Fitting a minibinder to an FHA domain-containing protein

A surface made mostly of loops, with charged and polar groups scattered among a few nonpolar side chains, poses a chemical problem: a binder must cover the greasy parts while compensating each polar group for the water it loses. Here that surface belongs to an FHA domain-containing protein from Actinomycetota, and its partner is a 90-residue minibinder. All structures and effects below come from computed models judged at the interface, with nothing measured.

Target sequence: MHDEESAVERTMSLDSQPAVDEGTVHRLSPHDQAAVDALGEDDALLIVHYGPNQGARFLLDVDVTTAGRSVSGDIFLDDVTVSREHVQFIRDGRDFYVRDAGSLNGTYVNRVLTTEALLHDGDEVQIGKYRMTFYPGRTS

Starting binder: QWYQREATEEELRDIQAYGRYYLDEEWGIGEEDGYQMVAPTINVQPDDDADDGSLIPHVTAAFEDENGNVAYPIFTLEEAREYARRQRQQ

Co-folded model of the target and the binder:
Amino acid sequence: MHDEESAVERTMSLDSQPAVDEGTVHRLSPHDQAAVDALGEDDALLIVHYGPNQGARFLLDVDVTTAGRSVSGDIFLDDVTVSREHVQFIRDGRDFYVRDAGSLNGTYVNRVLTTEALLHDGDEVQIGKYRMTFYPGRTS
Amino acid sequence: QWYQREATEEELRDIQAYGRYYLDEEWGIGEEDGYQMVAPTINVQPDDDADDGSLIPHVTAAFEDENGNVAYPIFTLEEAREYARRQRQQ
Repeated sequence: MHDEESAVERTMSLDSQPAVDEGTVHRLSPHDQAAVDALGEDDALLIVHYGPNQGARFLLDVDVTTAGRSVSGDIFLDDVTVSREHVQFIRDGRDFYVRDAGSLNGTYVNRVLTTEALLHDGDEVQIGKYRMTFYPGRTS
Repeated sequence: QWYQREATEEELRDIQAYGRYYLDEEWGIGEEDGYQMVAPTINVQPDDDADDGSLIPHVTAAFEDENGNVAYPIFTLEEAREYARRQRQQ
């Protein structure tokens, strides 16, 4: 349960409802929404909505961010279903691409097996058991 | 070094059962949603933490509904085997 506690109802717990549609927008907690709202225009955030370490946030604020099971990478995903060097997230201006780095289990964007894809607001990236959502910085 | 292989018939039964459970628990997709497993793949890689040449078989289990929507639960073969063992103890 990534919960919380108590206080009244917070009412919607994203992790207790089926959220199985590709393209379904996950409601962000106020805390996560604030993190997204604070992004620089050329930055992005990944939020793990399902999988190990649910709720984790990863800032994409450089031109190449590596993700995988190796502790030497930028994003450390500690699960055996993730390859040591699984993907790269590549910034080109305000655009971000995900590129599979030869992973064992593949990389899926919106439930499509993908070697490389341009990421859009709300896209789901699956790396092993991790399913995370991409939130780009705002343009204004 | 990693490689792919097909599941045996016994492995397919374990994968089907666990994949259905995992889909419900982690994807929120129950039996009533009409997803059926299609040809899973077993991806085998060395266990980097073991010194004895042990291998870790991973399963990519694709589930597809009648409209072509797909889910790709990924888990280890040992998780599926362990689930099957627990079910037999009941």

Each step mutates the parent sequence, meaning the best binder so far.

The first step combines E66S and Y72F, both in binder loops. Glu66 has no lasting target contact, while Tyr72 lies against the target's Tyr108 and Arg111 and makes a backbone hydrogen bond to Gln126. Should both be adopted, the target is predicted to be held far more weakly. No reliable complex emerges, so neither mutation can be singled out, and the parent sequence stays.

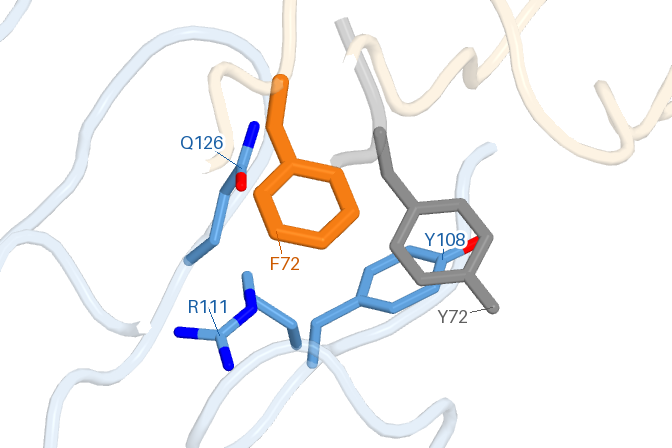
Y72F is shown with the old side chain gray, the new one orange and target residues Tyr108, Arg111 and Gln126 blue. Dashes in these pictures mark polar contacts in a single prediction; the text follows the consensus of the predictions, so the two can differ.

Next come the loop mutations W2H and D48Q. Trp2 rests on target Leu104, and Asp48 forms salt bridges with target Arg69 and Arg84. Predicted binding rises, and both are carried forward. His2 only grazes Leu104, while Gln48 lies against Arg84 and forms hydrogen bonds involving both backbones. The binder also shifts, bringing its Tyr22 onto target Lys129. Better seating may explain the gain, though the credit cannot be divided.

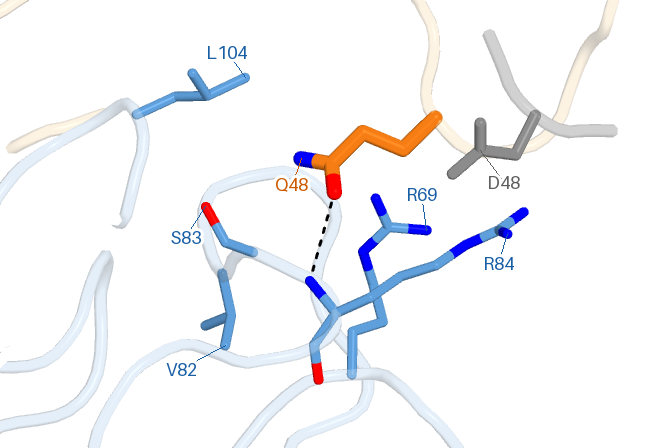
D48Q is shown with target Arg69, Ser83 and Arg84.

H2L replaces the histidine that skims target Leu104. Taken alone, this variant is predicted to bind less tightly than the parent sequence, so His2 stays. Leucine makes the same marginal contact, which leaves the decline unexplained.

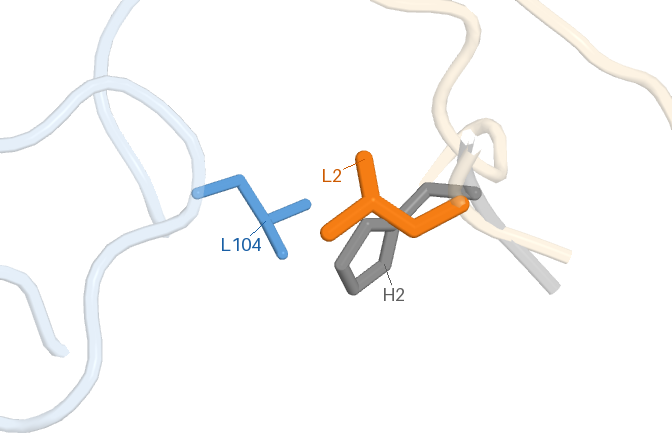
H2L appears beside target Leu104.

Q45M and V70W alter two strands. Gln45 touches target Leu104 and hydrogen-bonds to Asn105, while the backbone of Val70 bonds to target Arg111. With both, the binder is expected to rank far below the parent sequence. Its placement becomes uncertain; losing a polar amide or adding a bulky ring could be responsible.

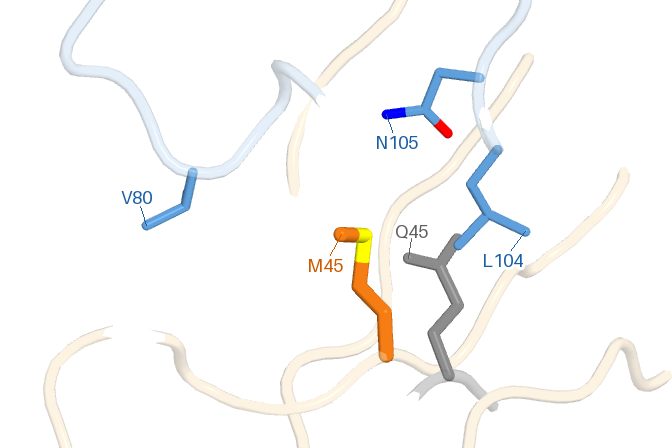
Q45M is drawn with target Val80, Leu104 and Asn105.

D49G is now paired with Y72F. Loop residue Asp49 forms salt bridges with target Arg69 and Arg84, and Tyr72 contacts target Tyr108 and Gln126. Should the pair be adopted, the modelled hold becomes much weaker, with no dependable binding geometry. Both pairs containing Y72F fare poorly, casting suspicion on removal of the hydroxyl, but this one also removes a paired charge.

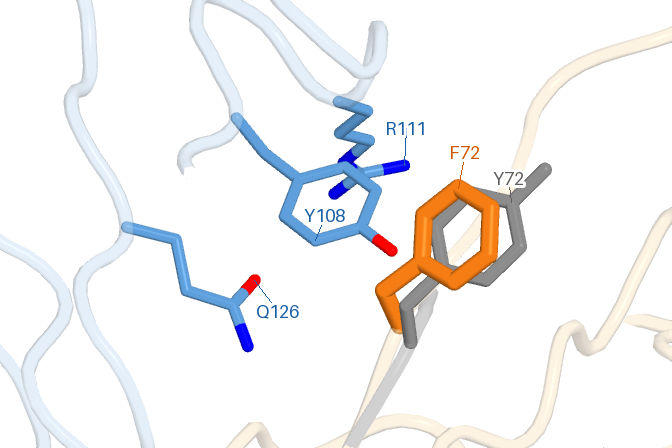
Y72F appears with target Tyr108, Arg111 and Gln126.

Y22W and T60H enlarge two side chains. Tyr22, in the first helix, leans on target Lys129 and bonds to its backbone; Thr60, in the third strand, brushes target Tyr108. Computed binding stays about level, and neither is kept. Trp22 reaches target Pro52 as well as Lys129, and His60 bonds to target Asn105. These gains may be offset by the lost tyrosine bond and by binder Glu79 approaching the similarly charged target Asp79.

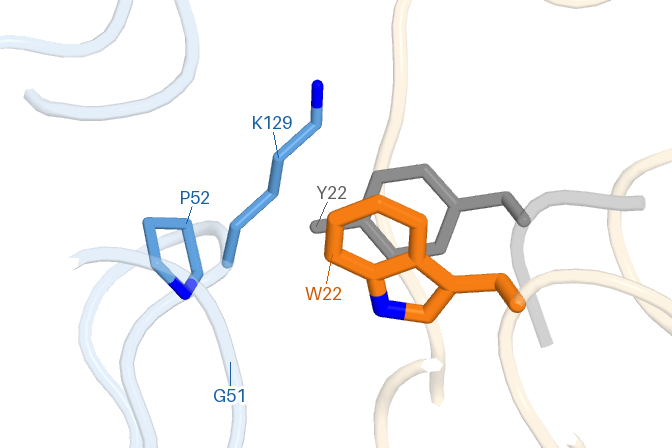
Y22W is shown near target Gly51, Pro52 and Lys129.

H58I changes a third-strand histidine that touches target Val80 and Thr81 and hydrogen-bonds to Asn105. This variant is predicted to bind more tightly and becomes the parent sequence. Ile58 retains only the Thr81 contact, but elsewhere binder Glu26, Trp27 and Asn43 engage target Arg131, Arg111 and Leu104, respectively, while binder Tyr22 loosens from Lys129. A beta-branched side chain suits a strand and may help the whole face settle.

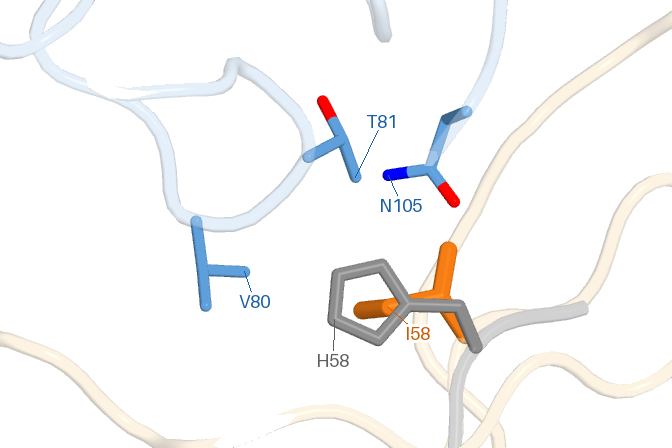
H58I is drawn with target Val80, Thr81 and Asn105.

E26Y alters a first-helix residue whose backbone bonds to target Arg131. With it, the binder is expected to rank alongside the parent sequence, which is retained. Tyr26 keeps that bond and covers target Gly51 and Pro52, while contacts elsewhere come and go. The exchanges appear to cancel.

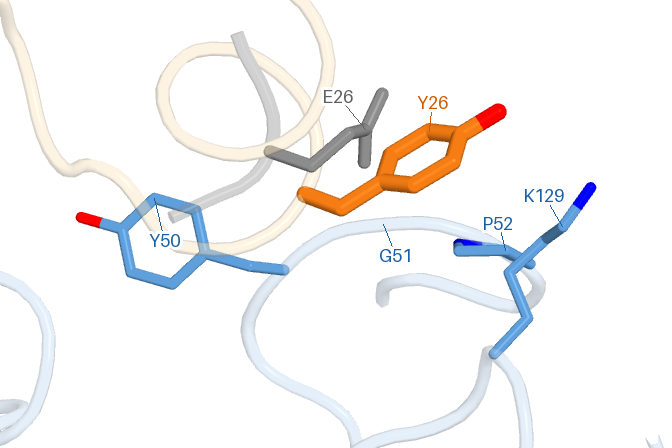
E26Y appears with target Tyr50, Gly51 and Pro52.

The next step joins A71M and E79F. Ala71, in the fifth strand, just reaches target Arg111, and Glu79, in the second helix, forms a salt bridge with target Lys129. Should both be adopted, a far weaker hold is expected. The model finds no convincing arrangement. Phenylalanine cannot preserve the salt bridge, although crowding by methionine could also contribute.

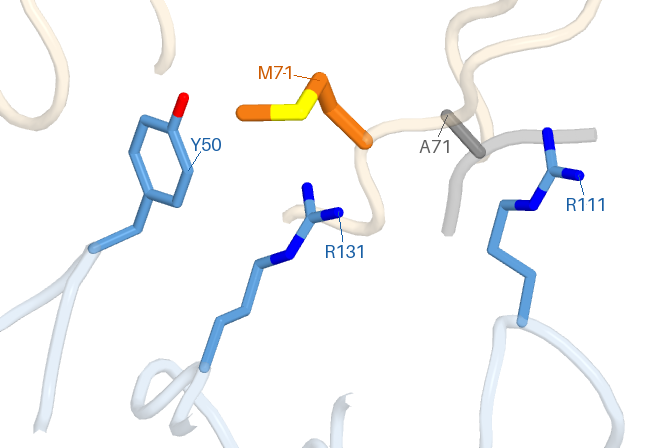
A71M is shown with target Tyr50, Arg111 and Arg131.

I29Y and I74N replace a loop isoleucine that grazes target Arg111 and a sixth-strand isoleucine seated on target Thr81 and Gly128. Predicted binding drops sharply. Tyr29 bonds to target Arg131, which loses its bond to binder Glu26, and Asn74 keeps the same neighbors as before. Putting an amide in a spot suited to hydrocarbon may be costly, as may the rearrangement around Arg131.

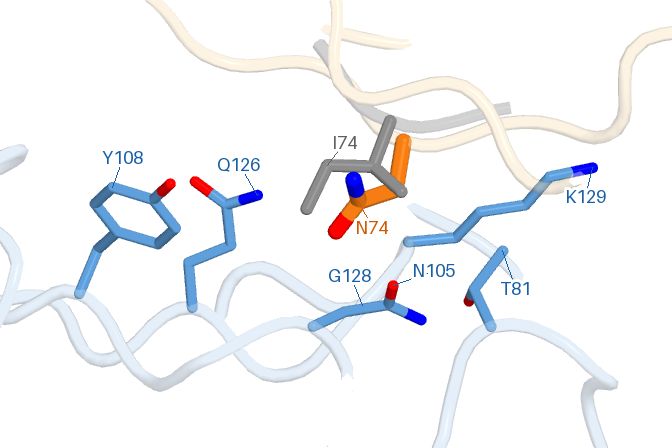
I74N is drawn among target residues including Thr81, Asn105 and Gly128.

E26M and E79A remove two acids, one bonded through its backbone to target Arg131, the other paired with target Lys129. This variant is predicted to bind far less tightly than the parent sequence, and the model cannot place it with confidence. Both pairs that replace Glu79 suffer badly, suggesting that its salt bridge matters, though neither isolates it.

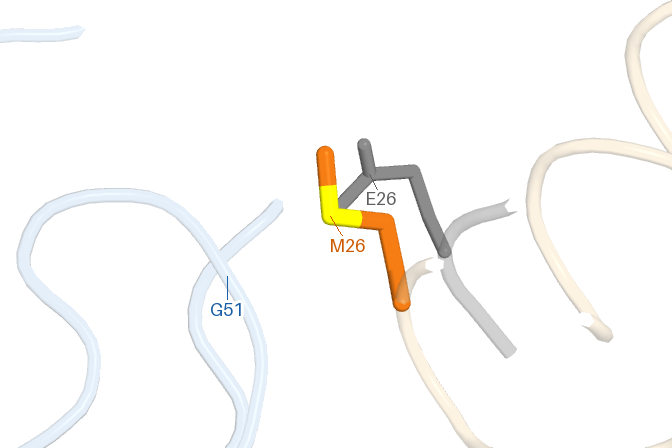
E26M appears beside target Gly51.

Y22L and A71V change residues in only light contact with target Lys129 and Arg111, respectively. With both, the binder is predicted to rank above the parent sequence, and they are carried forward. Leu22 makes no persistent target contact, whereas Val71 now rests against Arg111. Valine may fill a small gap along the arginine, but leucine could also help through its preference for helices.

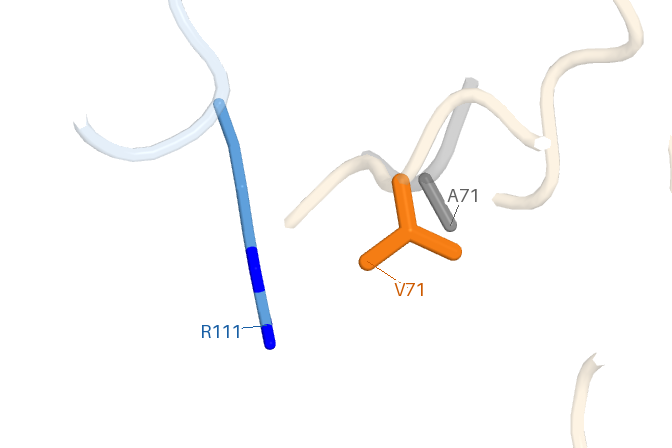
A71V is shown beside target Arg111.

V71D puts an acid where valine meets target Arg111. Should it be adopted, the target is expected to be held more weakly, so Val71 stays. Asp71 still touches Arg111 and adds a salt bridge to target Arg131, yet binder Glu26 loses its bond to Arg131 and binder Trp27 leaves Arg111 and Gln126. The new charge pair seems to cost more than it contributes.

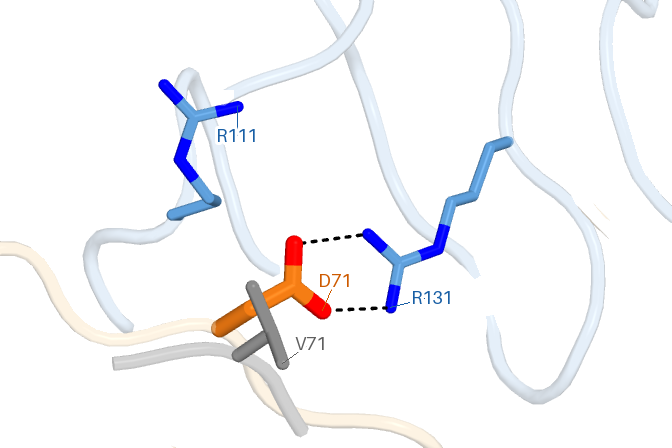
V71D is drawn with target Arg111 and Arg131.

E26K reverses the charge of a residue that now lies on target Gly51 and Pro52 and bonds through its backbone to Arg131. Modelled binding drops. Lys26 trades those contacts for target Tyr50, and binder Trp27 slips off target Arg111. Since tyrosine is tolerated here, positive charge near a basic patch is a likelier cause than loss of the acid.

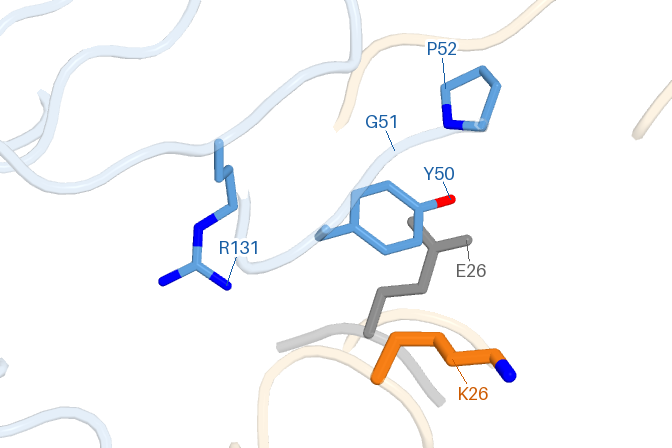
E26K appears with target Tyr50, Gly51, Pro52 and Arg131.

Q48E adds charge to a loop residue that hydrogen-bonds to target Arg69 and the backbone of Arg84. Taken alone, this variant is predicted to bind about as tightly as the parent sequence, and Gln48 remains. Glu48 forms salt bridges with both arginines, but binder Asp47 loses its own to Arg69. Neighboring acids may simply compete for the same partners.

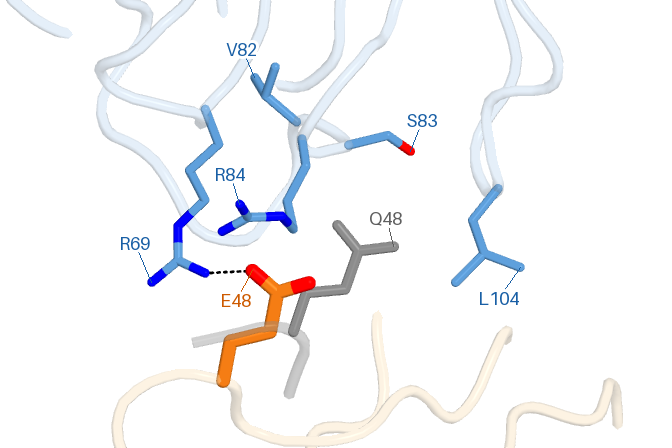
Q48E is shown with target Arg69, Ser83 and Arg84.

D49Q neutralizes the aspartate that pairs with target Arg69 and Arg84 while sitting near target Asp78. With it, the binder is expected to rank far below the parent sequence. Gln49 hydrogen-bonds to Asp78, but the salt bridges vanish, along with that of binder Asp47. Attraction to the arginines apparently outweighs repulsion from the nearby acid.

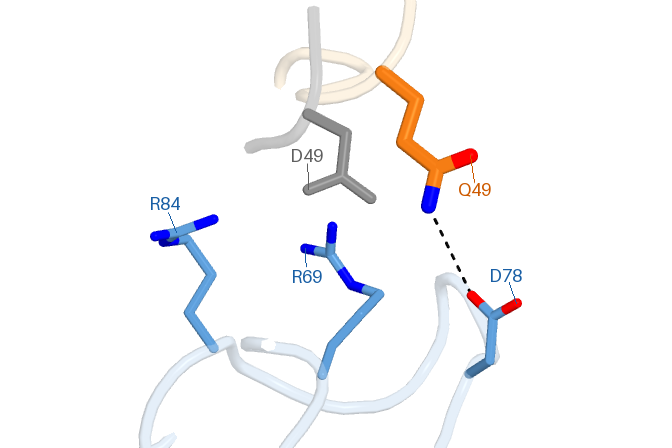
D49Q is drawn with target Arg69, Asp78 and Arg84.

N43E and F75Y alter strand residues that lightly touch target Asn105 and Thr81, respectively. Should both be adopted, the computed hold weakens, so they are set aside. Glu43 has no stable partner, and Tyr75 merely skims target Thr81 and Lys129. These contacts offer no clear explanation.

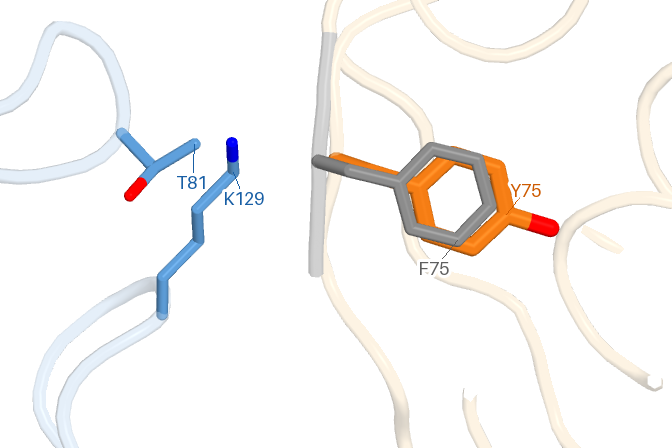
F75Y appears with target Thr81 and Lys129.

D47Y replaces the loop aspartate that forms a salt bridge with target Arg69. Predicted binding drops steeply, and Asp47 stays. No trustworthy bound structure results, but lost charge pairing, added bulk or both are plausible causes.

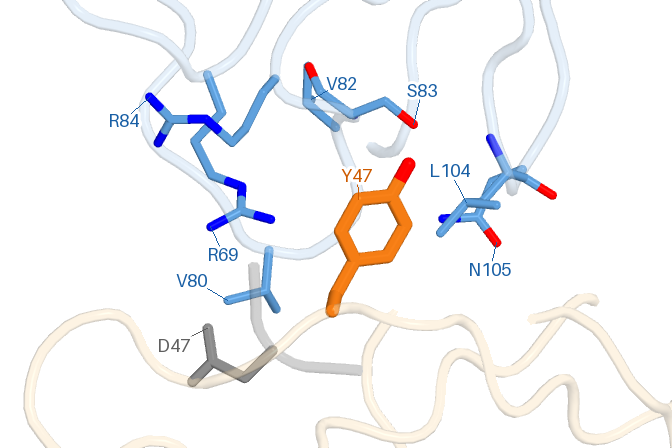
D47Y is overlaid on the parent sequence's pose, with target residues including Arg69, Val80 and Arg84.

The best design overall carries W2H, Y22L, D48Q, H58I and A71V. It is predicted to bind far better than the start, with a confidently modelled interface.

Final binder: QHYQREATEEELRDIQAYGRYLLDEEWGIGEEDGYQMVAPTINVQPDQDADDGSLIPIVTAAFEDENGNVVYPIFTLEEAREYARRQRQQ

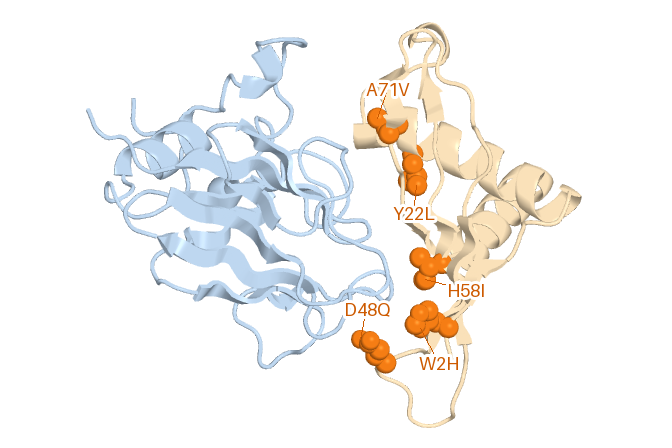
The final complex shows the target in pale blue and the binder in pale orange, with side chains that differ from the start as orange spheres.

The predictions favor an acidic binder loop facing target Arg69 and Arg84. Single mutations support aspartate at both 47 and 49, while position 48 accepts glutamine or glutamate. Binder Glu79 opposite target Lys129 and binder Tyr72 against target Tyr108 also look worth preserving, although that evidence comes from paired mutations.

For packing, the models favor branched nonpolar side chains on the binder's strands: Ile58 on target Thr81 and, less certainly, Val71 on target Arg111 and Ile74 on target Thr81 and Gly128. Binder Trp27 covers target Arg111, Gln126 and Arg131, while binder Gln45 and Ile56 meet target Leu104 and Val80. Position 26 takes glutamate or tyrosine, both of which preserve the backbone bond to Arg131.

The predictions disfavor removing the acids at binder positions 47 and 49, and placing lysine at 26, aspartate at 71 or leucine at 2. On this target, an added salt bridge or hydrogen bond is not expected to help if it displaces the contacts around it.